Redesigning a three-helix minibinder against a bacterial tetrahydropterin synthase

The target was 6-carboxy-5,6,7,8-tetrahydropterin synthase from Pseudobdellovibrionaceae, and the binder was an 80-residue minibinder.

Target sequence: MSTTTLHLAKQNFKFSAAHFLIFDETHAERLHGHNYQVKVDIKTPSEEELHSDGYFIDFNVFKKYIKARLDQWDEMVLLPENQKDMKFKKNGNSLEVTFRDRFYVFPVKEVSLLPVTNTSVEQLSRLLAEEFHAEFKQYGVKSVRVYVAETAGQGASTVVPSRA
Starting binder sequence: GFEDYYNEDDEFDIELFDEAEAEFRPIAEAGSEAAASKLRALARVRRYAEQGLNAEEAEQQFWRDADREYDEEIDEYDRQ

Predicted starting complex, target first:
Amino acid sequence: MSTTTLHLAKQNFKFSAAHFLIFDETHAERLHGHNYQVKVDIKTPSEEELHSDGYFIDFNVFKKYIKARLDQWDEMVLLPENQKDMKFKKNGNSLEVTFRDRFYVFPVKEVSLLPVTNTSVEQLSRLLAEEFHAEFKQYGVKSVRVYVAETAGQGASTVVPSRA
Amino acid sequence: GFEDYYNEDDEFDIELFDEAEAEFRPIAEAGSEAAASKLRALARVRRYAEQGLNAEEAEQQFWRDADREYDEEIDEYDRQ
């Protein structure tokens, strides 16, 4: 059986966002921003397998979905919804965020709450790989690999499904 | 960025590097995955500095290495 890999890394996927990393009970960064670069590779069935299903998928469907998702993170504050020390309270059009001895207030529309415990490149790449794989399964996609890197030389890759 | 470990003359500053490594090393040893990730990034900064790269050159080299490593991950996955 053969498969086809769509190398979307040259699509120049990127977004800019503010965040901070949490290292342990007493260490966390201050709020700051990065310009993130994203690479995506999609493993599809071969043309013969697609022919048995009777349809050809326009690969731009994948590109547009990925772009739209990253645009939802662009110019946002990314916060880890599942972080144990972080509490969120909506107050009208504002989101109040308590983190240990810190207190922030943001416009609700400028925050993206992510189902992660830390907004690290490792967890961002995992989240995107899982989301894209779940969405693209309907088109017969075998696997999705997502790489996320900040311009500070730090990056991580996740593939879904993972090996054995 | 990479410039965080370079002085105003664009020279690698071992004291800035050592300060950062000393901050994150015990946190990573205590089990912080995020700190461990920072240490891996610092190790890369050190390697590029040992190659004589300034901050801009180090960033360019990072992206080339990231592209190569990513392609290697794809090739390794495809061989299973």

Every structure and every binding effect described here was computed from predicted models; none was measured.

The first variant carried D67->Y + Q80->M. D67, on the binder's helix 3, formed a salt bridge with the target's K39, while Q80, at the chain's end, lay against the target's R163. The pair was predicted to be neutral, so the starting design remained the incumbent. Y67 rested on K39 and Y147, and M80 still touched R163. Perhaps the new aromatic contact offset the lost charge pairing.

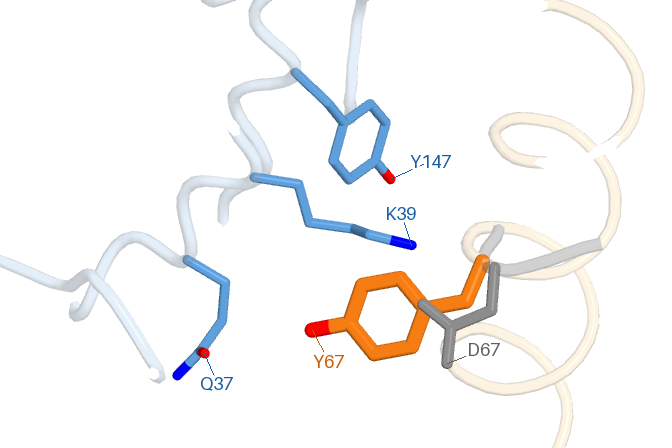
Close-up of D67->Y with target residues Q37, K39 and Y147; the old side chain is gray, the new one orange and the target blue. Each close-up shows one of several predicted models, with close polar atoms joined by dashes; the text follows the consensus of the predictions, so the two can differ.

Next came Y70->T + E73->Q, also on helix 3. Y70 lay across the target's K39, D41, R145 and Y147 and hydrogen-bonded to D41. E73 formed a salt bridge with R145 and a hydrogen bond to S157. This variant scored below the incumbent, which was kept. T70 reached only R145, and Q73 hydrogen-bonded to R145 and S157 without a charge to offer. Losing a broad aromatic surface and a negative charge together probably hurt, though the two effects weren't separated.

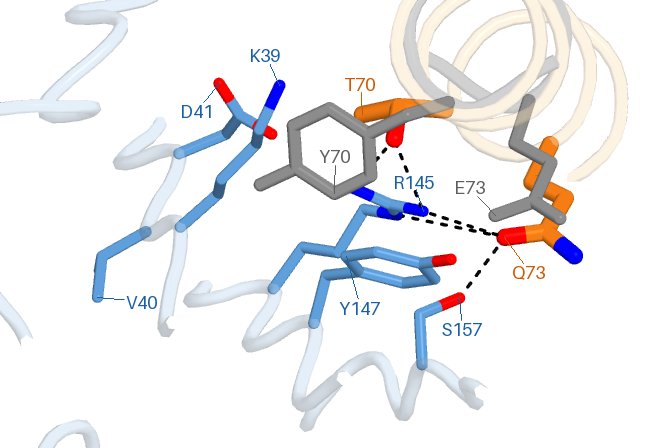
Close-up of Y70->T and E73->Q with target residues K39, V40, D41, R145, Y147 and S157.

The following variant combined I74->R + Y77->E, further along helix 3. I74 packed against the target's D41 and R145; Y77 sat against S143 and V159 and hydrogen-bonded to the backbone of P161. Here the modelled interface improved, and both substitutions were carried forward. R74 formed a salt bridge with D41 and also reached H7, while E77 formed one with R145. Matching opposite charges on this polar strand surface is a plausible reason, with the credit shared.

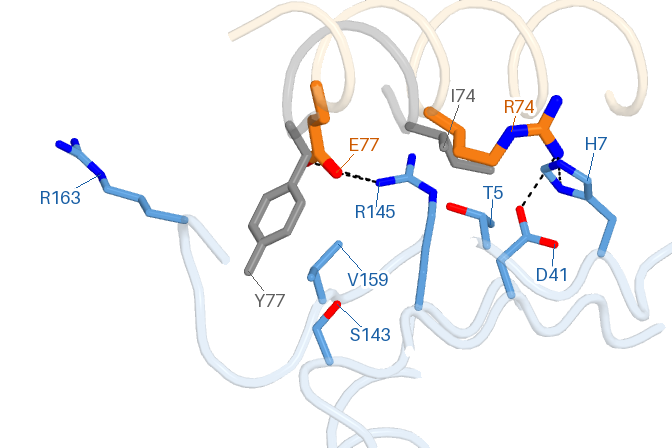
Close-up of I74->R and Y77->E with target residues T5, H7, D41, S143, R145, V159 and R163.

Then I27->R + S37->F was tried on the new incumbent. I27, on helix 1, packed on the target's H27, and S37, on helix 2, hydrogen-bonded to the target's E122 and Q154. The pair was predicted to be strongly deleterious and was dropped. R27 did gain a salt bridge with the target's D24, but F37 only packed on E122 and Q154, without the hydrogen bonds. Putting a greasy ring beside polar partners may have cost more than the new charge pair returned; the contacts don't settle it.

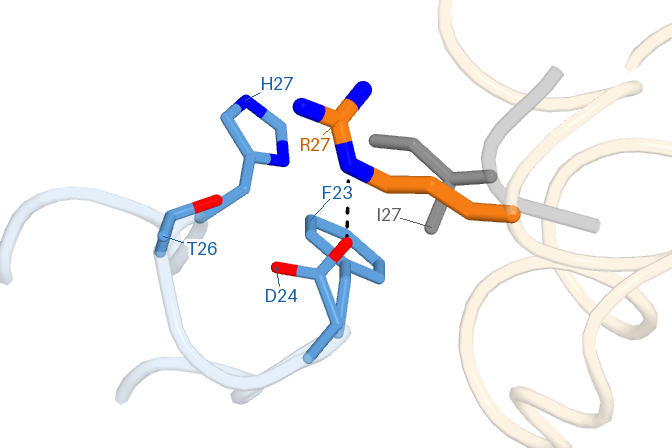
Close-up of I27->R with target residues F23, D24, T26 and H27.

Another variant paired G1->F + E73->W. G1, at the start of the chain, made only slight contact with the target's T151 and A152, and E73 still held its salt bridge with R145. The modelled interface deteriorated, and the incumbent stood. F1 packed on G153 and Q154, and W73 spread over D41, R145 and V159. The tryptophan gained surface but had no negative charge for R145, which probably counted against it, although G1->F may have contributed.

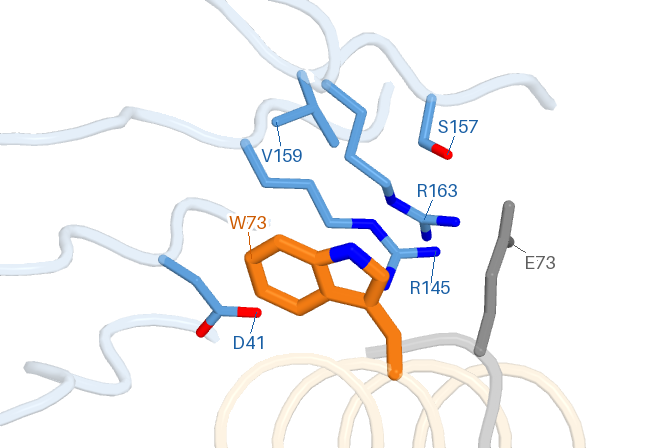
Close-up of E73->W with target residues D41, R145, S157, V159 and R163.

S32->L + D78->Y came next. S32, in the loop before helix 2, hydrogen-bonded to the backbone of the target's F23; D78, near the end of helix 3, formed a salt bridge with K43. The variant scored far below the incumbent and was set aside. L32 packed on F23, and Y78 lay against T5 and K43. Each substitution exchanged a polar interaction for simple packing, a likely but unseparated cause.

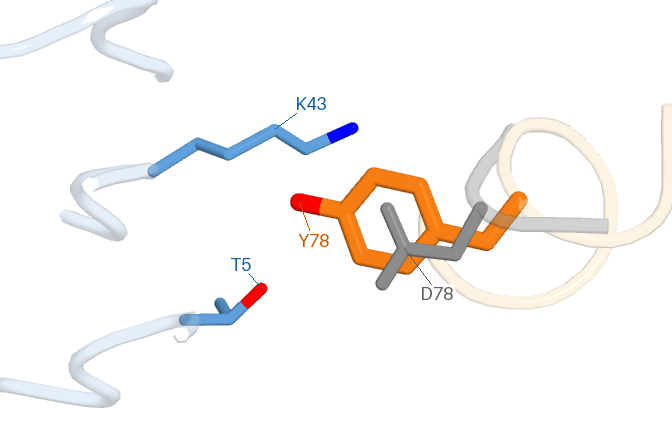
Close-up of D78->Y with target residues T5 and K43.

On helix 2, A34->V + A35->Y enlarged two neighbouring alanines. A34 packed on the target's F23, and A35 just grazed it. The predicted effect was severely deleterious, and the incumbent was retained. The modelling didn't settle on a reliable placement for this variant, so its contacts can't be interpreted. Added bulk where small residues had sat close to F23 is one possible cause.

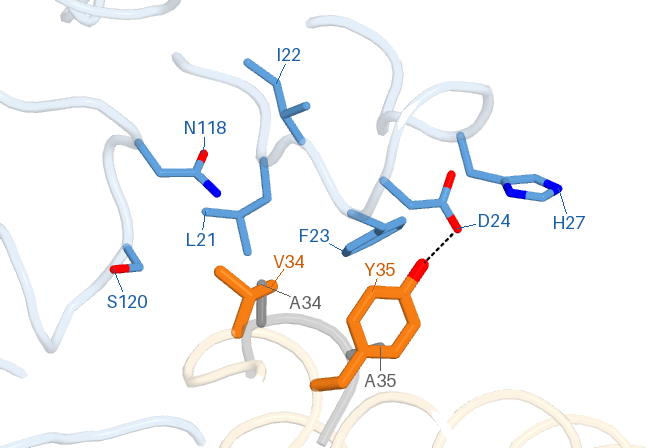
Close-up of A34->V and A35->Y with target residues L21, I22, F23, D24, H27, N118 and S120.

The variant after that carried D10->G + W63->F. D10, in a loop, had no steady contact with the target. W63, on helix 3, packed on the target's Q37, A149, E150 and T151. This one scored above the incumbent and replaced it. F63 covered the same four residues, and nearby F62 now also touched Q154, while D71 formed a salt bridge with K39. A smaller ring may have suited this patch better, but D10->G was changed at the same time and could have mattered too.

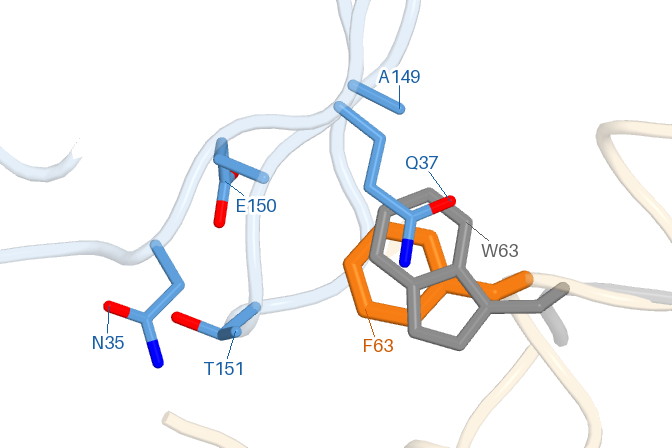
Close-up of W63->F with target residues N35, Q37, A149, E150 and T151.

F62->V + Y70->M followed. F62 packed on the target's A149, G153 and Q154. Y70 now touched K39, D41, R145, Y147 and S157, with a hydrogen bond to D41. The modelled interface deteriorated badly, so neither substitution was kept. V62 retained only G153 and M70 only R145, and D71 lost its salt bridge with K39. Two aromatic side chains had given way to smaller or more flexible ones, and the lost coverage probably explains much of the drop.

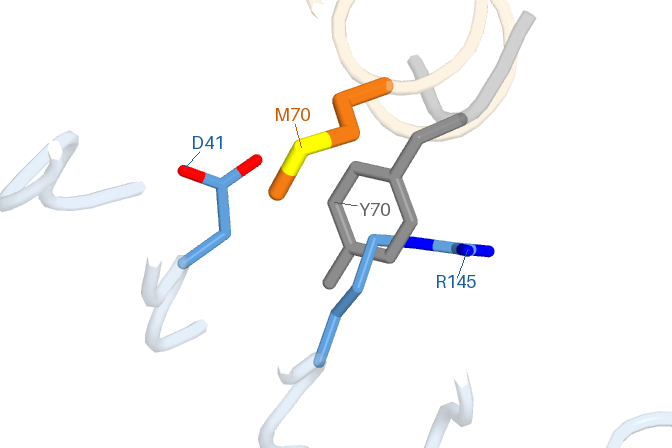
Close-up of Y70->M with target residues D41 and R145, the old binder laid onto the new pose.

A single substitution, F63->Y, then tested the centre of helix 3, where F63 packed on the target's Q37, A149, E150 and T151. It was predicted to be strongly deleterious, and the incumbent held. Y63 kept only its contact with Q37, and the salt bridge between D71 and K39 disappeared. Since nothing else was changed, the added hydroxyl was responsible; most likely this polar group was poorly accommodated in a patch that had taken a plain ring.

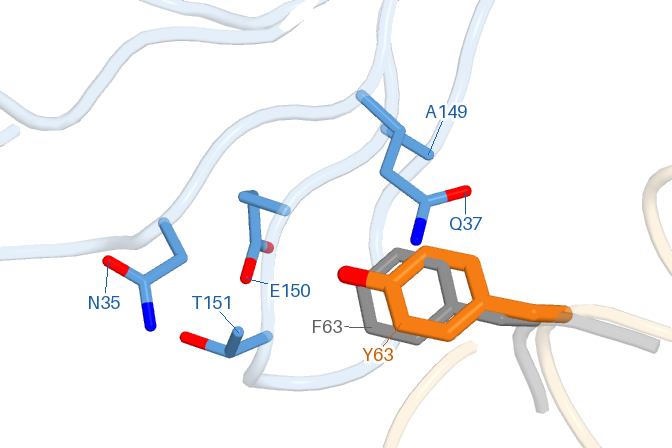
Close-up of F63->Y with target residues N35, Q37, A149, E150 and T151.

Y70->F + R74->V returned to the strand surface. Y70 had its broad packing and its hydrogen bond to D41; R74 formed a salt bridge with D41 and packed on H7 and R145. The variant fell far below the incumbent in the predictions and was rejected. F70 still packed on K39, D41 and R145 but made no hydrogen bond, and V74 made only marginal contact. Both substitutions removed a polar link to D41, the probable weakness.

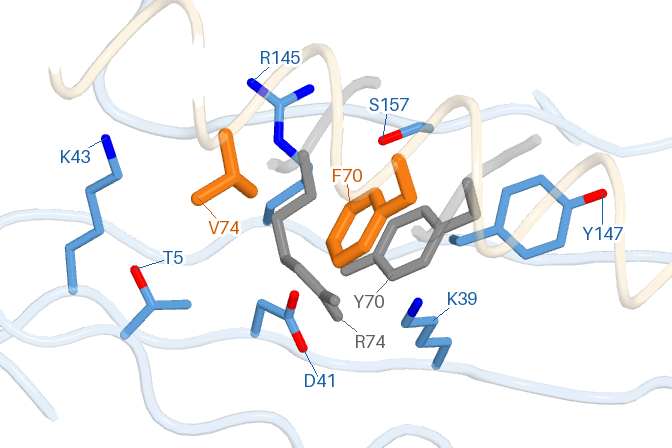
Close-up of Y70->F and R74->V with target residues T5, K39, D41, K43, R145, Y147 and S157.

D67->S was then made alone. D67 packed on the target's K39 and formed a salt bridge with it. The substitution was predicted to be beneficial, and S67 joined the incumbent. S67 hydrogen-bonded to K39 through both its side chain and its backbone, and the backbone of E77 gained a hydrogen bond to R163. D71 still paired with K39, which may be why the lost charge at 67 was affordable; why serine was actually better is less clear from the contacts.

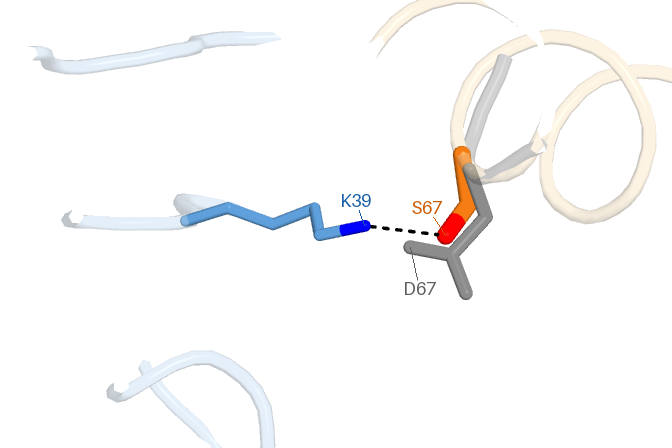
Close-up of D67->S with target residue K39.

Position 63 was revisited with F63->D, replacing the ring that covered the target's Q37, A149, E150 and T151. The modelled interface became far worse, and the incumbent survived. D63 had no steady contact with the target, and D71 again lost its salt bridge with K39. A short, charged side chain could not replace the ring's packing, and its negative charge was probably unwelcome near E150.

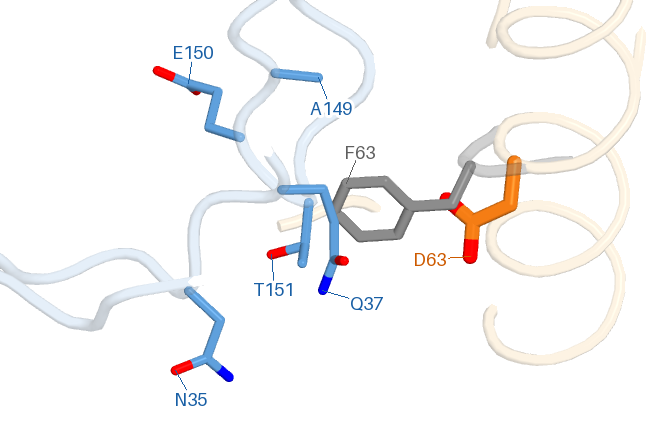
Close-up of F63->D with target residues N35, Q37, A149, E150 and T151.

E59->Y + A66->S altered two more helix 3 positions. E59 packed on the target's T151, and A66 on Y147. The pair scored far below the incumbent and was discarded. Y59 gained contacts with Q37, A149 and A152 and a hydrogen bond to the backbone of N35, and the backbone of S66 hydrogen-bonded to R145. Yet the whole binder shifted, R40 lost its salt bridge with E122, and F63 lost E150 and T151. The larger tyrosine may have forced that shift, at the expense of established contacts.

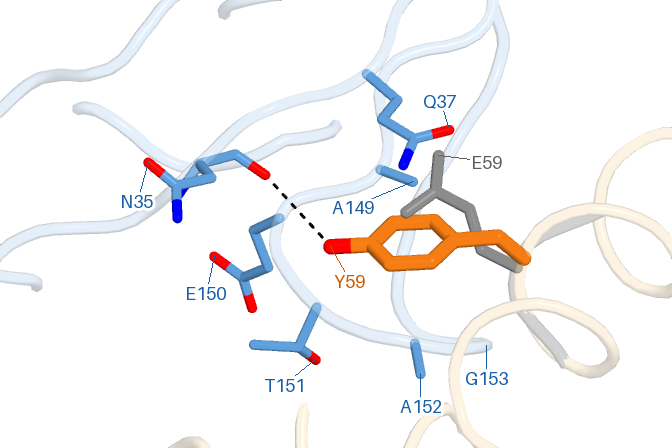
Close-up of E59->Y with target residues N35, Q37, A149, E150, T151, A152 and G153, the old binder laid onto the new pose.

With F63->L + D71->Q, the ring at 63 and the salt bridge from D71 to the target's K39 were both replaced. The variant was predicted to be deleterious, and the incumbent continued. L63 packed only on Q37 and T151, Q71 had no steady contact, and the side chain of S67 lost its hydrogen bond to K39. Less aromatic surface and a missing negative charge are both reasonable suspects.

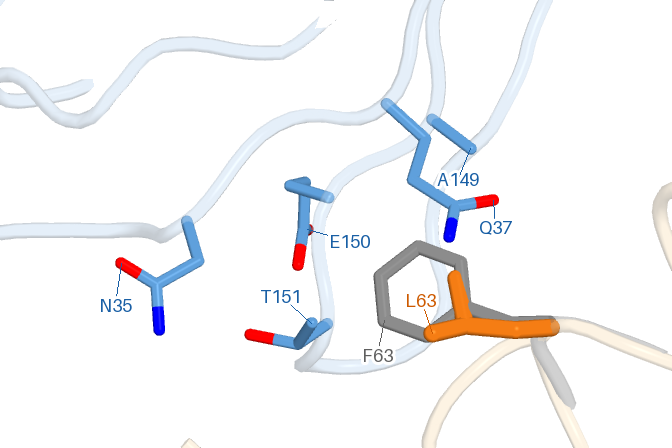
Close-up of F63->L with target residues N35, Q37, A149, E150 and T151.

F24->Y + Y70->M spanned helices 1 and 3. F24 packed on the target's F23, and Y70 had its wide packing and its hydrogen bond to D41. The modelled interface deteriorated greatly, leaving the incumbent in place. Y24 still packed on F23, and M70 still touched K39, D41, R145 and Y147, but the hydrogen bond to D41 was gone, as was the salt bridge from R40 to E122. Those polar losses offer a likely, partial explanation.

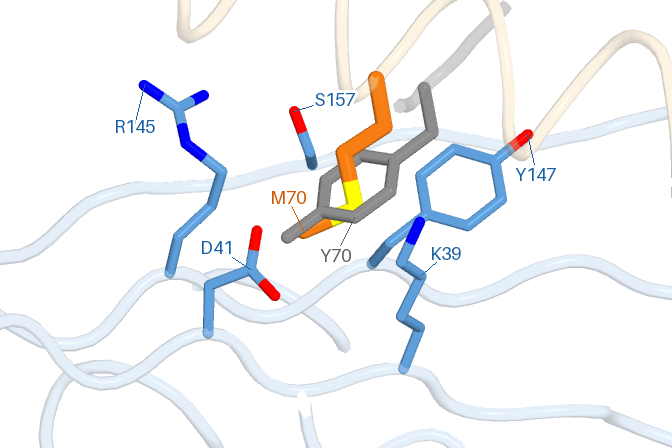
Close-up of Y70->M with target residues K39, D41, R145, Y147 and S157.

The best design therefore carried D10->G, W63->F, D67->S, I74->R and Y77->E, and was predicted to be far better than the starting binder.

Final binder sequence: GFEDYYNEDGEFDIELFDEAEAEFRPIAEAGSEAAASKLRALARVRRYAEQGLNAEEAEQQFFRDASREYDEERDEEDRQ

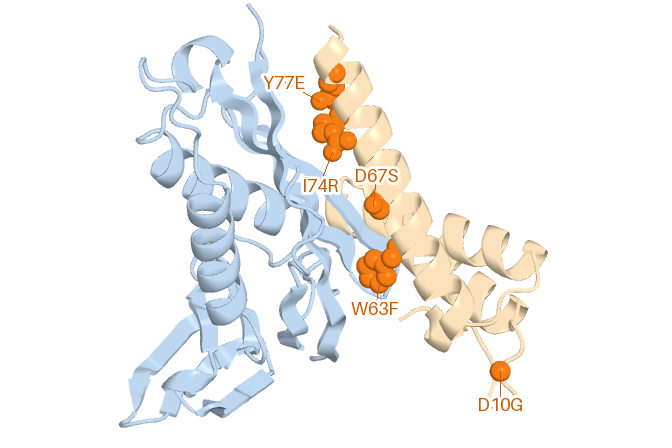
The whole final complex, with the target pale blue, the binder pale orange and the side chains that differ from the start as orange spheres.

What did this target want from a binder? The predictions favored a helix 3 that combined aromatic packing with matched charges. At 63, they favored phenylalanine: tyrosine and aspartate were each much worse alone, and leucine was worse alongside D71->Q. At 70, tyrosine packed broadly and hydrogen-bonded to D41; threonine, methionine and phenylalanine all came with losses, though always beside another substitution.

Around these rings, the target's charged residues called for partners: arginine at 74 for D41, glutamate at 77 for R145, and aspartates at 71 and 78 for K39 and K43. Serine at 67 was the one clear case where giving up a charge helped. On helix 2 and the loop before it, the models favored keeping small or polar residues at 32, 34, 35 and 37, near F23, E122 and Q154, although their replacements were tested only in pairs.

The things to avoid were polar or charged groups at 63, the loss of charge partners along helix 3, and extra bulk near F23. New contacts alone were a poor guide: several variants gained some and were still predicted to bind less well.